A minibinder against a weevil leucine-rich repeat protein

The leucine-rich repeat-containing protein 15-like of Curculionoidea posed a problem of mixed chemistry. Its strands displayed aromatic and aliphatic side chains among charged ones, with loops alongside. A helical partner had to cover the nonpolar groups while accommodating polar neighbours that would otherwise face water.

The target sequence, possibly a single domain, was: MASATTVAAFFAFFSFVHVALSCQDTFFDTNVTLGGAKDIKTISGCFAPTESLIKVSFIQILDQNVTVLRKGAIYGLPNLVDIIIENSSVTDLDGGCFSNLPKLYLIKLRHNNFSTVREGVFNNLPVTELCLTNNSIESIHPKAFNDIPNLNSLILDQNRIGYWSSEWFQRSPNIAVLNFEYNWITNIPAKALQNVNGLHYNSNVKLNVSTQVYLNNNRIKYLSDGAFNGIEMFGWLFLHKNELEEISEASLGTLKKVDWVRLEHNQLKCIPKRLVDISPKVLWYIGNNPLTDECISWYENIRN

The 78-residue starting binder was: MDEEKIEKLVKKAYKLLKKDSAVIAIAQIAKHNDEEAVEELLEKIKKKERIEDIVDFMLENGFPHDAIAILYEILKED

This is the structural model for those sequences.
């Protein structure tokens, strides 16, 4: 009887403590700029749905020392549209650090120091833009960008990403901008864009927008067989300033059209005729490659 | 860039392109870039420079990639 009463009291205490700790303190007298709450100049703990914070429409944190965005760092703010945390020494992002943010549109975490993008950080957010420029990102969980239905722009330039995963972007079908410029990617695997639509209706501007892929300034040596299987068209494929030695017919897969392919500054001896049919502009964007005389003669005849 | 200057620039963009989508894209660019860079962009559009040169200019000036994508779609139909 005492043992059963003691156990019940323990579970009641644990349940109460668990609910009370839905947020882990993240900010410590951090200077902020807040839309809809301009009188608030600093924050400690978390951005929680308190009376003073419920109207916050944007959060801007610049040149601070945040370190870890812990679980519940920013949660339950019904009017929050933009999160900007830049040059603030963020070293890690815990799963659930952004939660219950129904109007969230944009997250910019530029110029921080985190090396890993975990599952649970961005999933199921209504965001349209994720900008992670100039961090030390080298590891991205296969599911890190899954289930972001409104994601339109993913900006990952100036990181240390050495690979591409074809598992990325499951149930994130509306991506129009994939920017991986200035990374360390060495190859593009089969079905790399299988979860990406090549053409999207952008309701904000009432315009169909074709997908743009920036892979320039990497270390790409090859495109695997079937690299573009599962996609028929998109807008741009920037592959300039890589280490490409060839592009095979097999890598093109189901691809029918790309408006603009750039291949200058690679190690290509030639390109397949089918790639010229897919993207005729490529003939003006293959400079600074060790093209054979036969290849040059061939494409000069096609250009004129 | 302050809101008055942004409004001036978006009016110029509308006069050149006659599209609400252009206003939206230029407003996005103007919020995050120097007035001089946006004015130069509009001048390049007015002069009808090659779309690829206009895009290269936008990329070199660090314009928002989604705004670049929108303007590309608008300009490729000119």
């Amino acid at each position: 009887m005492a043992s059963a009463t003691t156990v019940a009291a323990f579970f009641a205490f644990f349940s109460f403590v668990h609910v009370a700790l839905s947020c882990q303190d993240t900010f410590f007298d951090t200077n902020v700029t807040l839309g809809g709450a301009k009188d608030i100049k600093t924050i400690s703990g978390c951005f929680a749905p308190t009376e003073s914070l419920i109207k916050v429409s944007f959060i801007q944190i610049l040149d601070q020392n945040v370190t870890v965005l812990r679980k519940g760092a920013i949660y339950g703010l019904p009017n929050l549209v933009d999160i900007i945390i830049e040059n603030s020494s963020v070293t890690d992002l815990d799963g659930g650090c952004f939660s219950n943010l129904p109007k969230l549109y944009l997250i910019k975490l530029r110029h921080n120091n985190f090396s890993t993008v975990r599952e649970g950080v961005f999933n199921n957010l209504p965001v349209t833009e994720l900008c992670l420029t100039n961090n030390s990102i080298e590891s991205i969980h296969p599911k890190a960008f899954n289930d972001i239905p409104n994601l339109n722009s993913l900006i990952l330039d100036q990181n240390r990403i050495g690979y591409w995963s074809s598992e990325w972007f499951q149930r994130s079908p509306n991506i129009a901008v994939l920017n991986f410029e200035y990374n360390w990617i060495t190859n593009i695997p089969a079905k790399a864009l299988q979860n990406v639509n090549g053409l999207h209706y952008n309701s904000n501007v009432k315009l169909n927008v074709s997908t743009q892929v920036y892979l320039n300034n990497n270390r790409i040596k090859y495109l695997s067989d079937g690299a573009f299987n599962g996609i028929e068209m998109f807008g741009w494929l920037f592959l300039h300033k890589n280490e490409l030695e060839e592009i095979s017919e097999a890598s093109l897969g189901t691809l029918k059209k790309v408006d603009w392919v750039r291949l200058e500054h690679n190690q290509l001896k030639c390109i397949p005729k089918r790639l010229v049919d897919i993207s005729p502009k490529v003939l003006w964007y293959i400079g600074n490659n060790p093209l054979t005389d036969e290849c040059i003669s061939w494409y000069e005849n096609i250009r004129n | 860039m302050d809101e008055e200057k942004i409004e001036k620039l978006v009016k110029k963009a509308y006069k050149l392109l006659k599209k609400d989508s252009a206003v939206i894209a230029i407003a996005q660019i103007a919020k995050h870039n120097d007035e001089e860079a946006v004015e130069e962009l509009l001048e390049k559009i007015k002069k009808k420079e090659r779309i690829e040169d206009i895009v290269d200019f936008m990329l070199e000036n660090g314009f928002p990639h989604d705004a670049i994508a929108i303007l590309y779609e608008i300009l490729k139909e000119d």

All structures were modelled, and every outcome came from comparing predicted interfaces, with nothing measured. Each trial altered the parent, the best design at that point. Residues numbered above 100 belong to the target, and the rest to the binder.

The first trial incorporated V55A and was predicted to reduce affinity. V55, in binder helix 4, lay against the target's W236 and W260. Alanine still reached both rings, but with two fewer methyl groups it probably filled the space beside them less well.

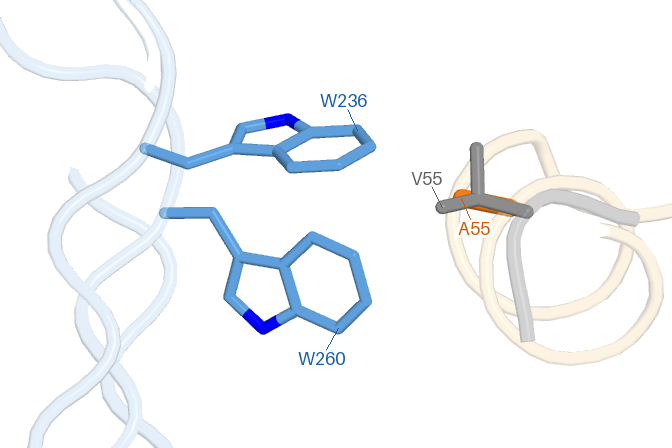
V55A beside W236 and W260, with the old side chain gray, the new one orange and target residues blue, as in all the close-ups. Each close-up shows one of several predicted models, with close polar atoms joined by dashes; a bond that most other predictions lack is treated as absent in the text.

For E52M, also in helix 4, computed affinity fell. The glutamate had touched the target's W260, K281 and Y285 and formed a salt bridge with K281. Methionine retained only W260, suggesting that an uncharged chain made poorer use of this partly polar spot.

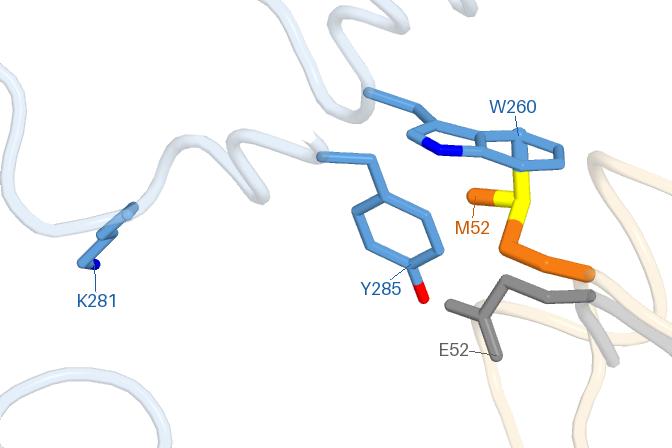
E52M with the target's W260, K281 and Y285.

With E73D, the design was expected to come out far behind the parent. E73, in helix 5, rested against the target's L207 and V209 and hydrogen-bonded to S210, including its backbone. Aspartate kept the charge and hydrogen bonds but lost the nonpolar contacts, so side-chain length appeared to matter.

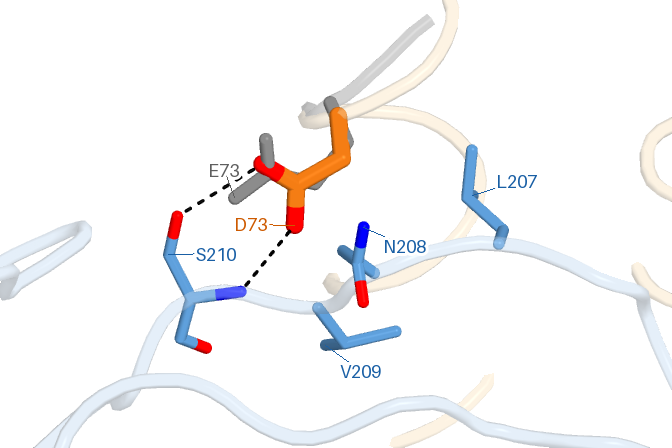
E73D near target residues L207 to S210.

Combining V55A/E73Q lowered predicted affinity. Alanine again touched both tryptophans, while glutamine exchanged the L207, V209 and S210 contacts for one with the target's N208. Since V55A had been unfavourable alone, this trial said little about the glutamine.

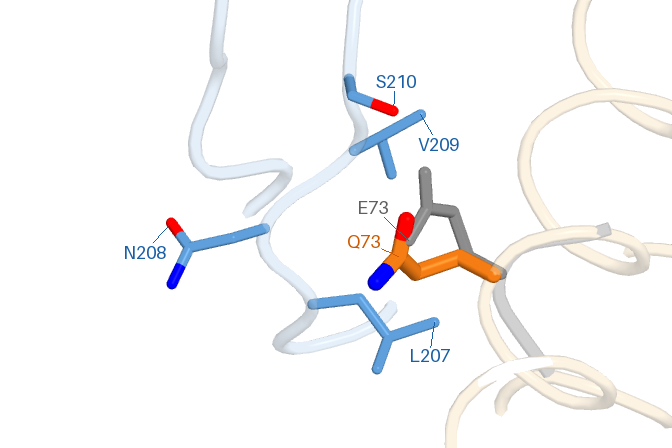
E73Q near target residues L207 to S210.

For V55W, the modelled loss was large, and the binder could not be placed on the target with confidence. There were thus no new contacts to interpret, although an indole may simply have been too bulky for the space valine occupied beside W236 and W260.

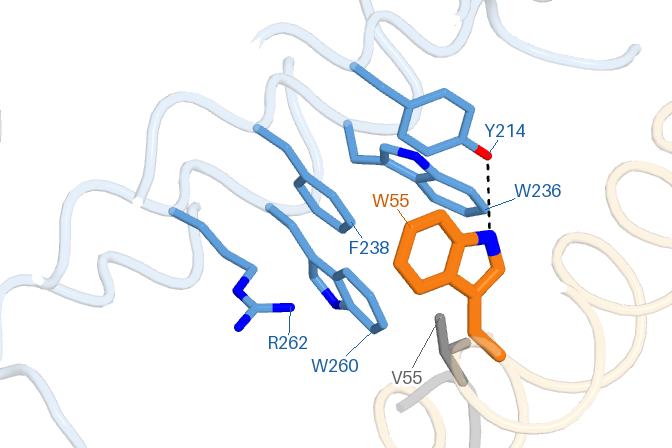
V55W with the target's Y214, W236, F238, W260 and R262.

The triple swap D56S/A69I/I70L was predicted to trail the parent. In helix 4, serine gave up the aspartate's salt bridge to the target's R262 and only grazed W260. In helix 5, isoleucine pressed against V209 and Q212, which alanine had scarcely reached, and L70 preserved the contact with V205. The added packing did not yield a net gain, but no single swap could be blamed.

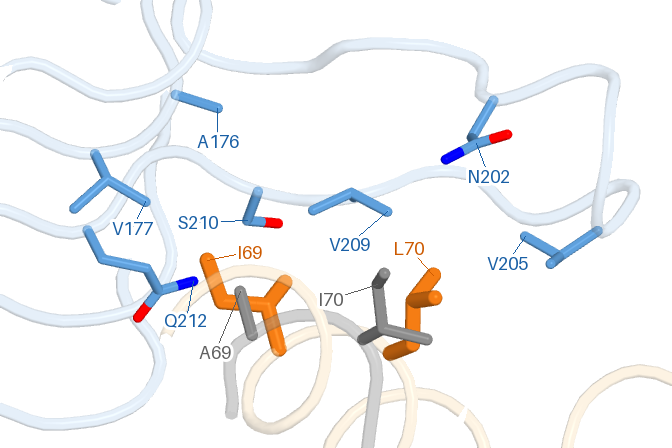
A69I and I70L near the target's V205, V209 and Q212.

Incorporating E52F/K76S was expected to weaken binding. Phenylalanine lay against the target's W260 and L283 but left K281 and Y285. In helix 5, K76 had paired with the target's D259, whereas serine found no stable partner. Either swap could have contributed.

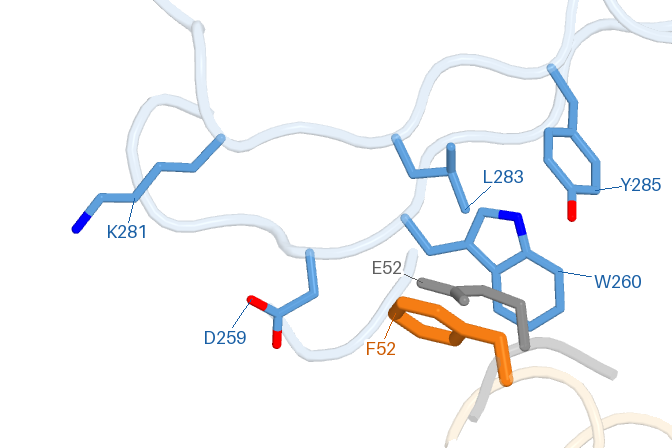
E52F with the target's W260, K281, L283 and Y285.

For E73N, computed affinity declined. Asparagine only brushed the target's L207 to S210 and Q212, without the glutamate's hydrogen bonds. Like aspartate, it was one methylene shorter and probably too short to settle against the loop. The contacts did not explain why aspartate had fared worse.

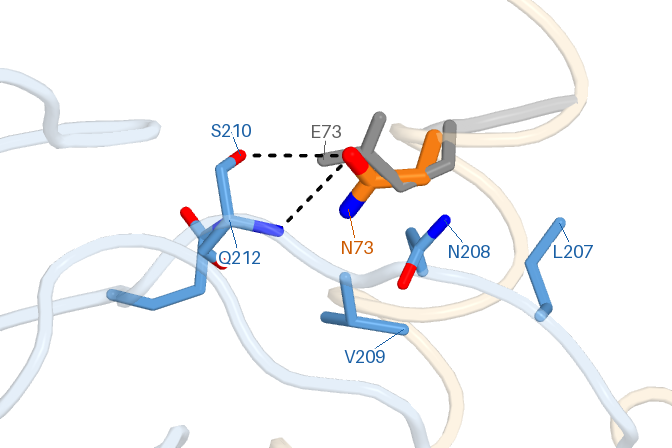
E73N beside target residues L207 to S210 and Q212.

With E52L/K76F, the model put the design far behind the parent. Leucine kept the target's W260 and Y285 but lost K281, and phenylalanine lay against D259 in place of a salt bridge. A nonpolar ring cannot compensate a carboxylate, which may have added to the cost, though the swaps were not separated.

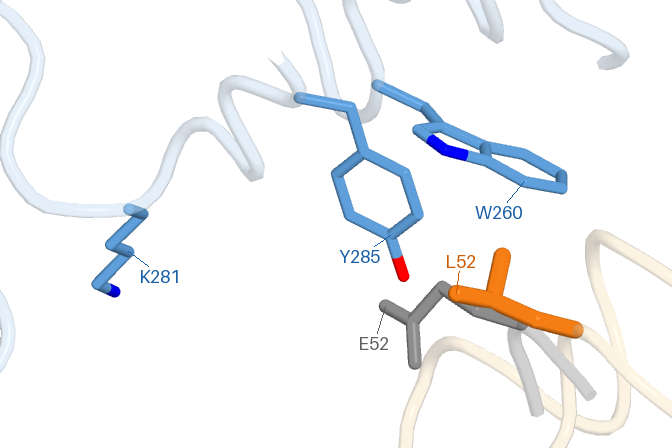
E52L with the target's W260, K281 and Y285.

Introducing V55L/D56M reduced predicted affinity. Leucine maintained contact with both target tryptophans, and methionine touched R262 without the aspartate's charge pairing. A poorer fit at 55, the missing charge at 56, or both could have been responsible.

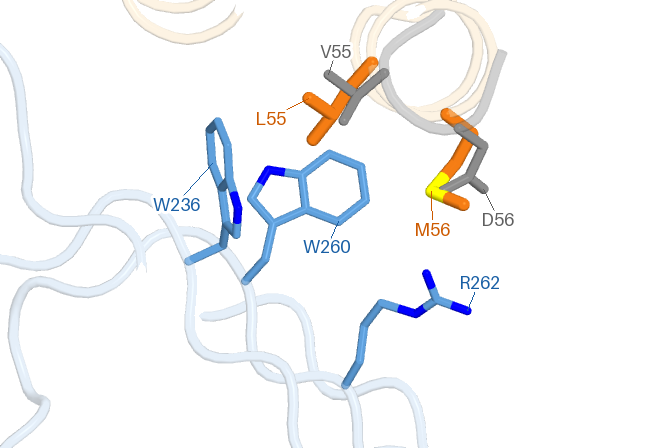
V55L and D56M beside the target's W236, W260 and R262.

For H65D, in helix 5, modelled affinity dropped. Histidine had covered the target's I155, V177 and Y214 and hydrogen-bonded to N179. Aspartate retained I155 and the hydrogen bond but lost V177 and Y214. It probably covered too little surface, and its charge was ill suited to the nearby E181.

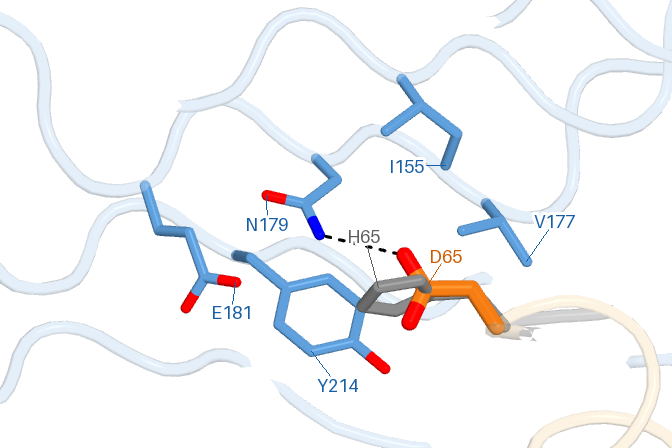
H65D among the target's I155, V177, N179, E181 and Y214.

The pair H65K/E73Q was predicted to come out ahead of the parent. Lysine lay along the target's V177, N179 and Y214 and made a salt bridge with E181, a plausible fit for a long hydrocarbon chain with a positive tip. Glutamine touched L207 and N208. Neither swap was tried alone, and both were carried forward. The bridge from binder E52 to K281 disappeared, as in many earlier trials, so it was apparently dispensable.

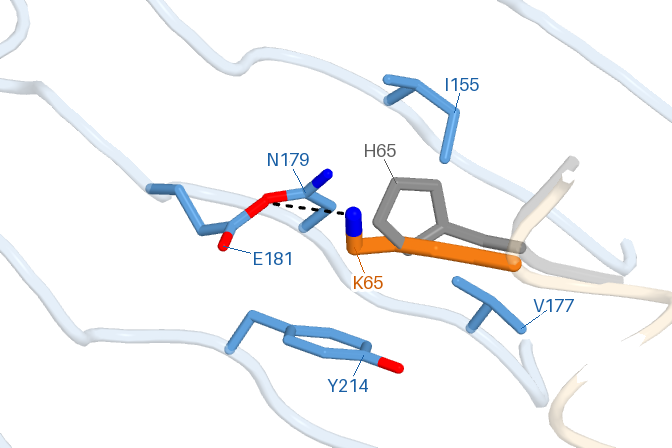
H65K among the target's I155, V177, N179, E181 and Y214.

Incorporating D2S/H32E/D66S was expected to boost affinity. Position 2, in a loop, had no lasting target contact before or after. In helix 2, glutamate formed a salt bridge with the target's K108 where histidine had lacked a steady partner. In helix 5, serine replaced an aspartate close to the like-charged E129 and hydrogen-bonded to that target residue. Added attraction and relieved repulsion were both plausible causes, and all three swaps entered the parent.

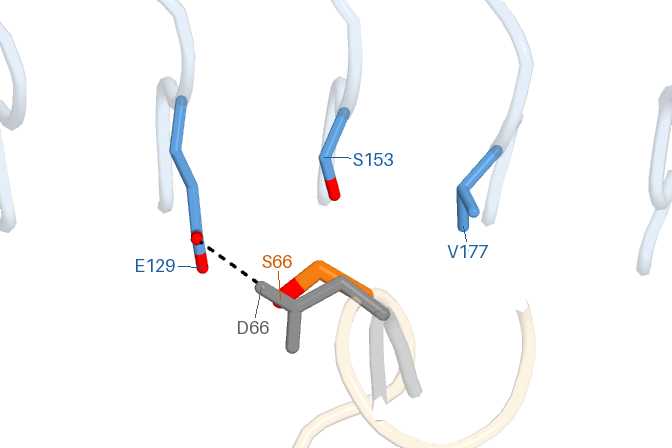
D66S with the target's E129, S153 and V177.

For D56E, computed affinity rose, and the swap was kept. The aspartate's salt bridge to the target's R262 gave way to packing against W260 and a hydrogen bond with Y285. The extra methylene seemed to bring the carboxylate within reach of the tyrosine hydroxyl, an arrangement not seen with serine or methionine.

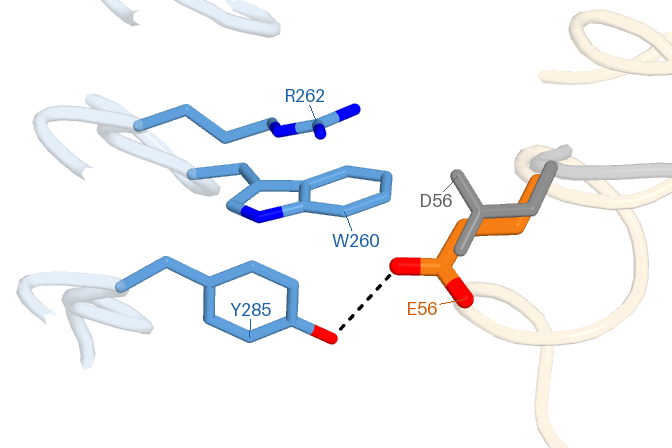
D56E with the target's W260, R262 and Y285.

With E32D/K76E, the design was expected to fall behind the parent. E32 by then bridged the target's K108 and R110, whereas the shorter aspartate hardly reached K108. At 76, charge reversal turned the salt bridge with D259 into a close approach of two acids. Both changes looked unfavourable, although their shares were unknown.

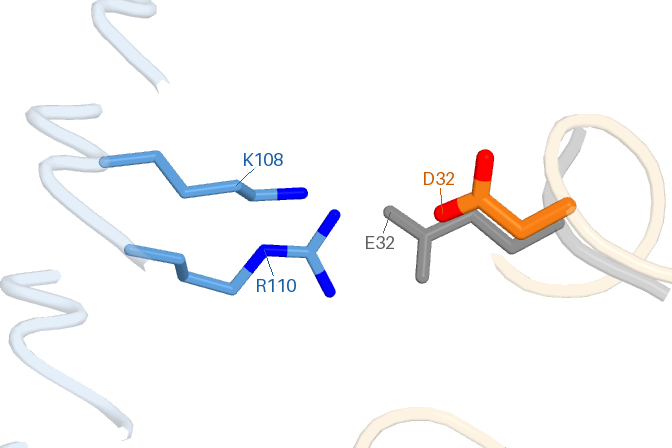
E32D near the target's K108 and R110.

Incorporating S21A, in helix 2, left predicted affinity about the same, and the parent was retained. Both serine and alanine rested against the target's V205, suggesting that the hydroxyl added little to this nonpolar contact.

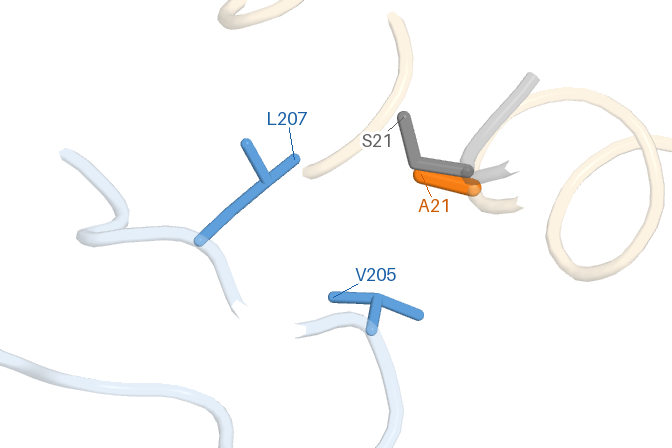
S21A beside the target's V205 and L207.

The best design carried D2S/H32E/D56E/H65K/D66S/E73Q. It ranked far above the start in predicted binding, and its interface was modelled with confidence.

Its sequence was: MSEEKIEKLVKKAYKLLKKDSAVIAIAQIAKENDEEAVEELLEKIKKKERIEDIVEFMLENGFPKSAIAILYQILKED

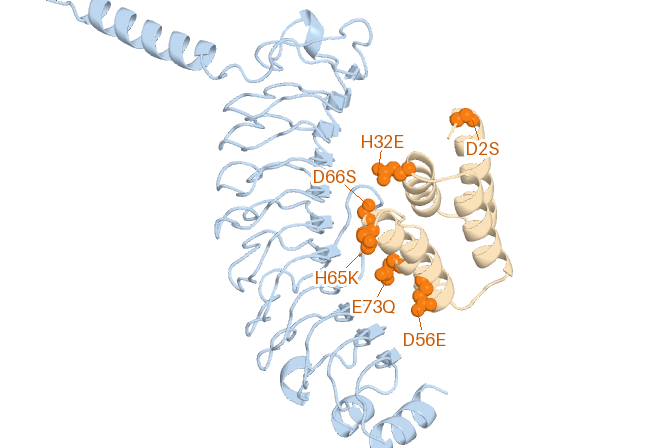
The final complex, with the target pale blue, the binder pale orange and side chains differing from the start as orange spheres.

The predictions favoured a nonpolar centre surrounded by well-matched polar groups. Binder V55, L59, I68 and Y72 covered the target's aromatic Y214, W236, F238 and W260, while S21, I24 and I70 met V205. Of these, only 21, 55 and 70 were varied. Position 55 preferred valine to both the smaller alanine and the much larger tryptophan, and 21 accepted either serine or alanine.

Around that centre, the favoured side chains were glutamate at 56 for W260 and Y285, glutamate at 32 for K108 and R110, lysine at 65 for Y214 and E181, serine at 66 for E129, and lysine at 76 for D259. Among these, only the swap at 56 was judged alone. Position 73 suited a long polar residue, and its glutamine finally touched L207 and hydrogen-bonded to S210. Glutamate remained preferred at 52, even though it ended up touching only L283.

The models argued against shortening 73, against nonpolar replacements at 52 and, less directly, against acids at 65, 66 or 76, where the target already presented carboxylates.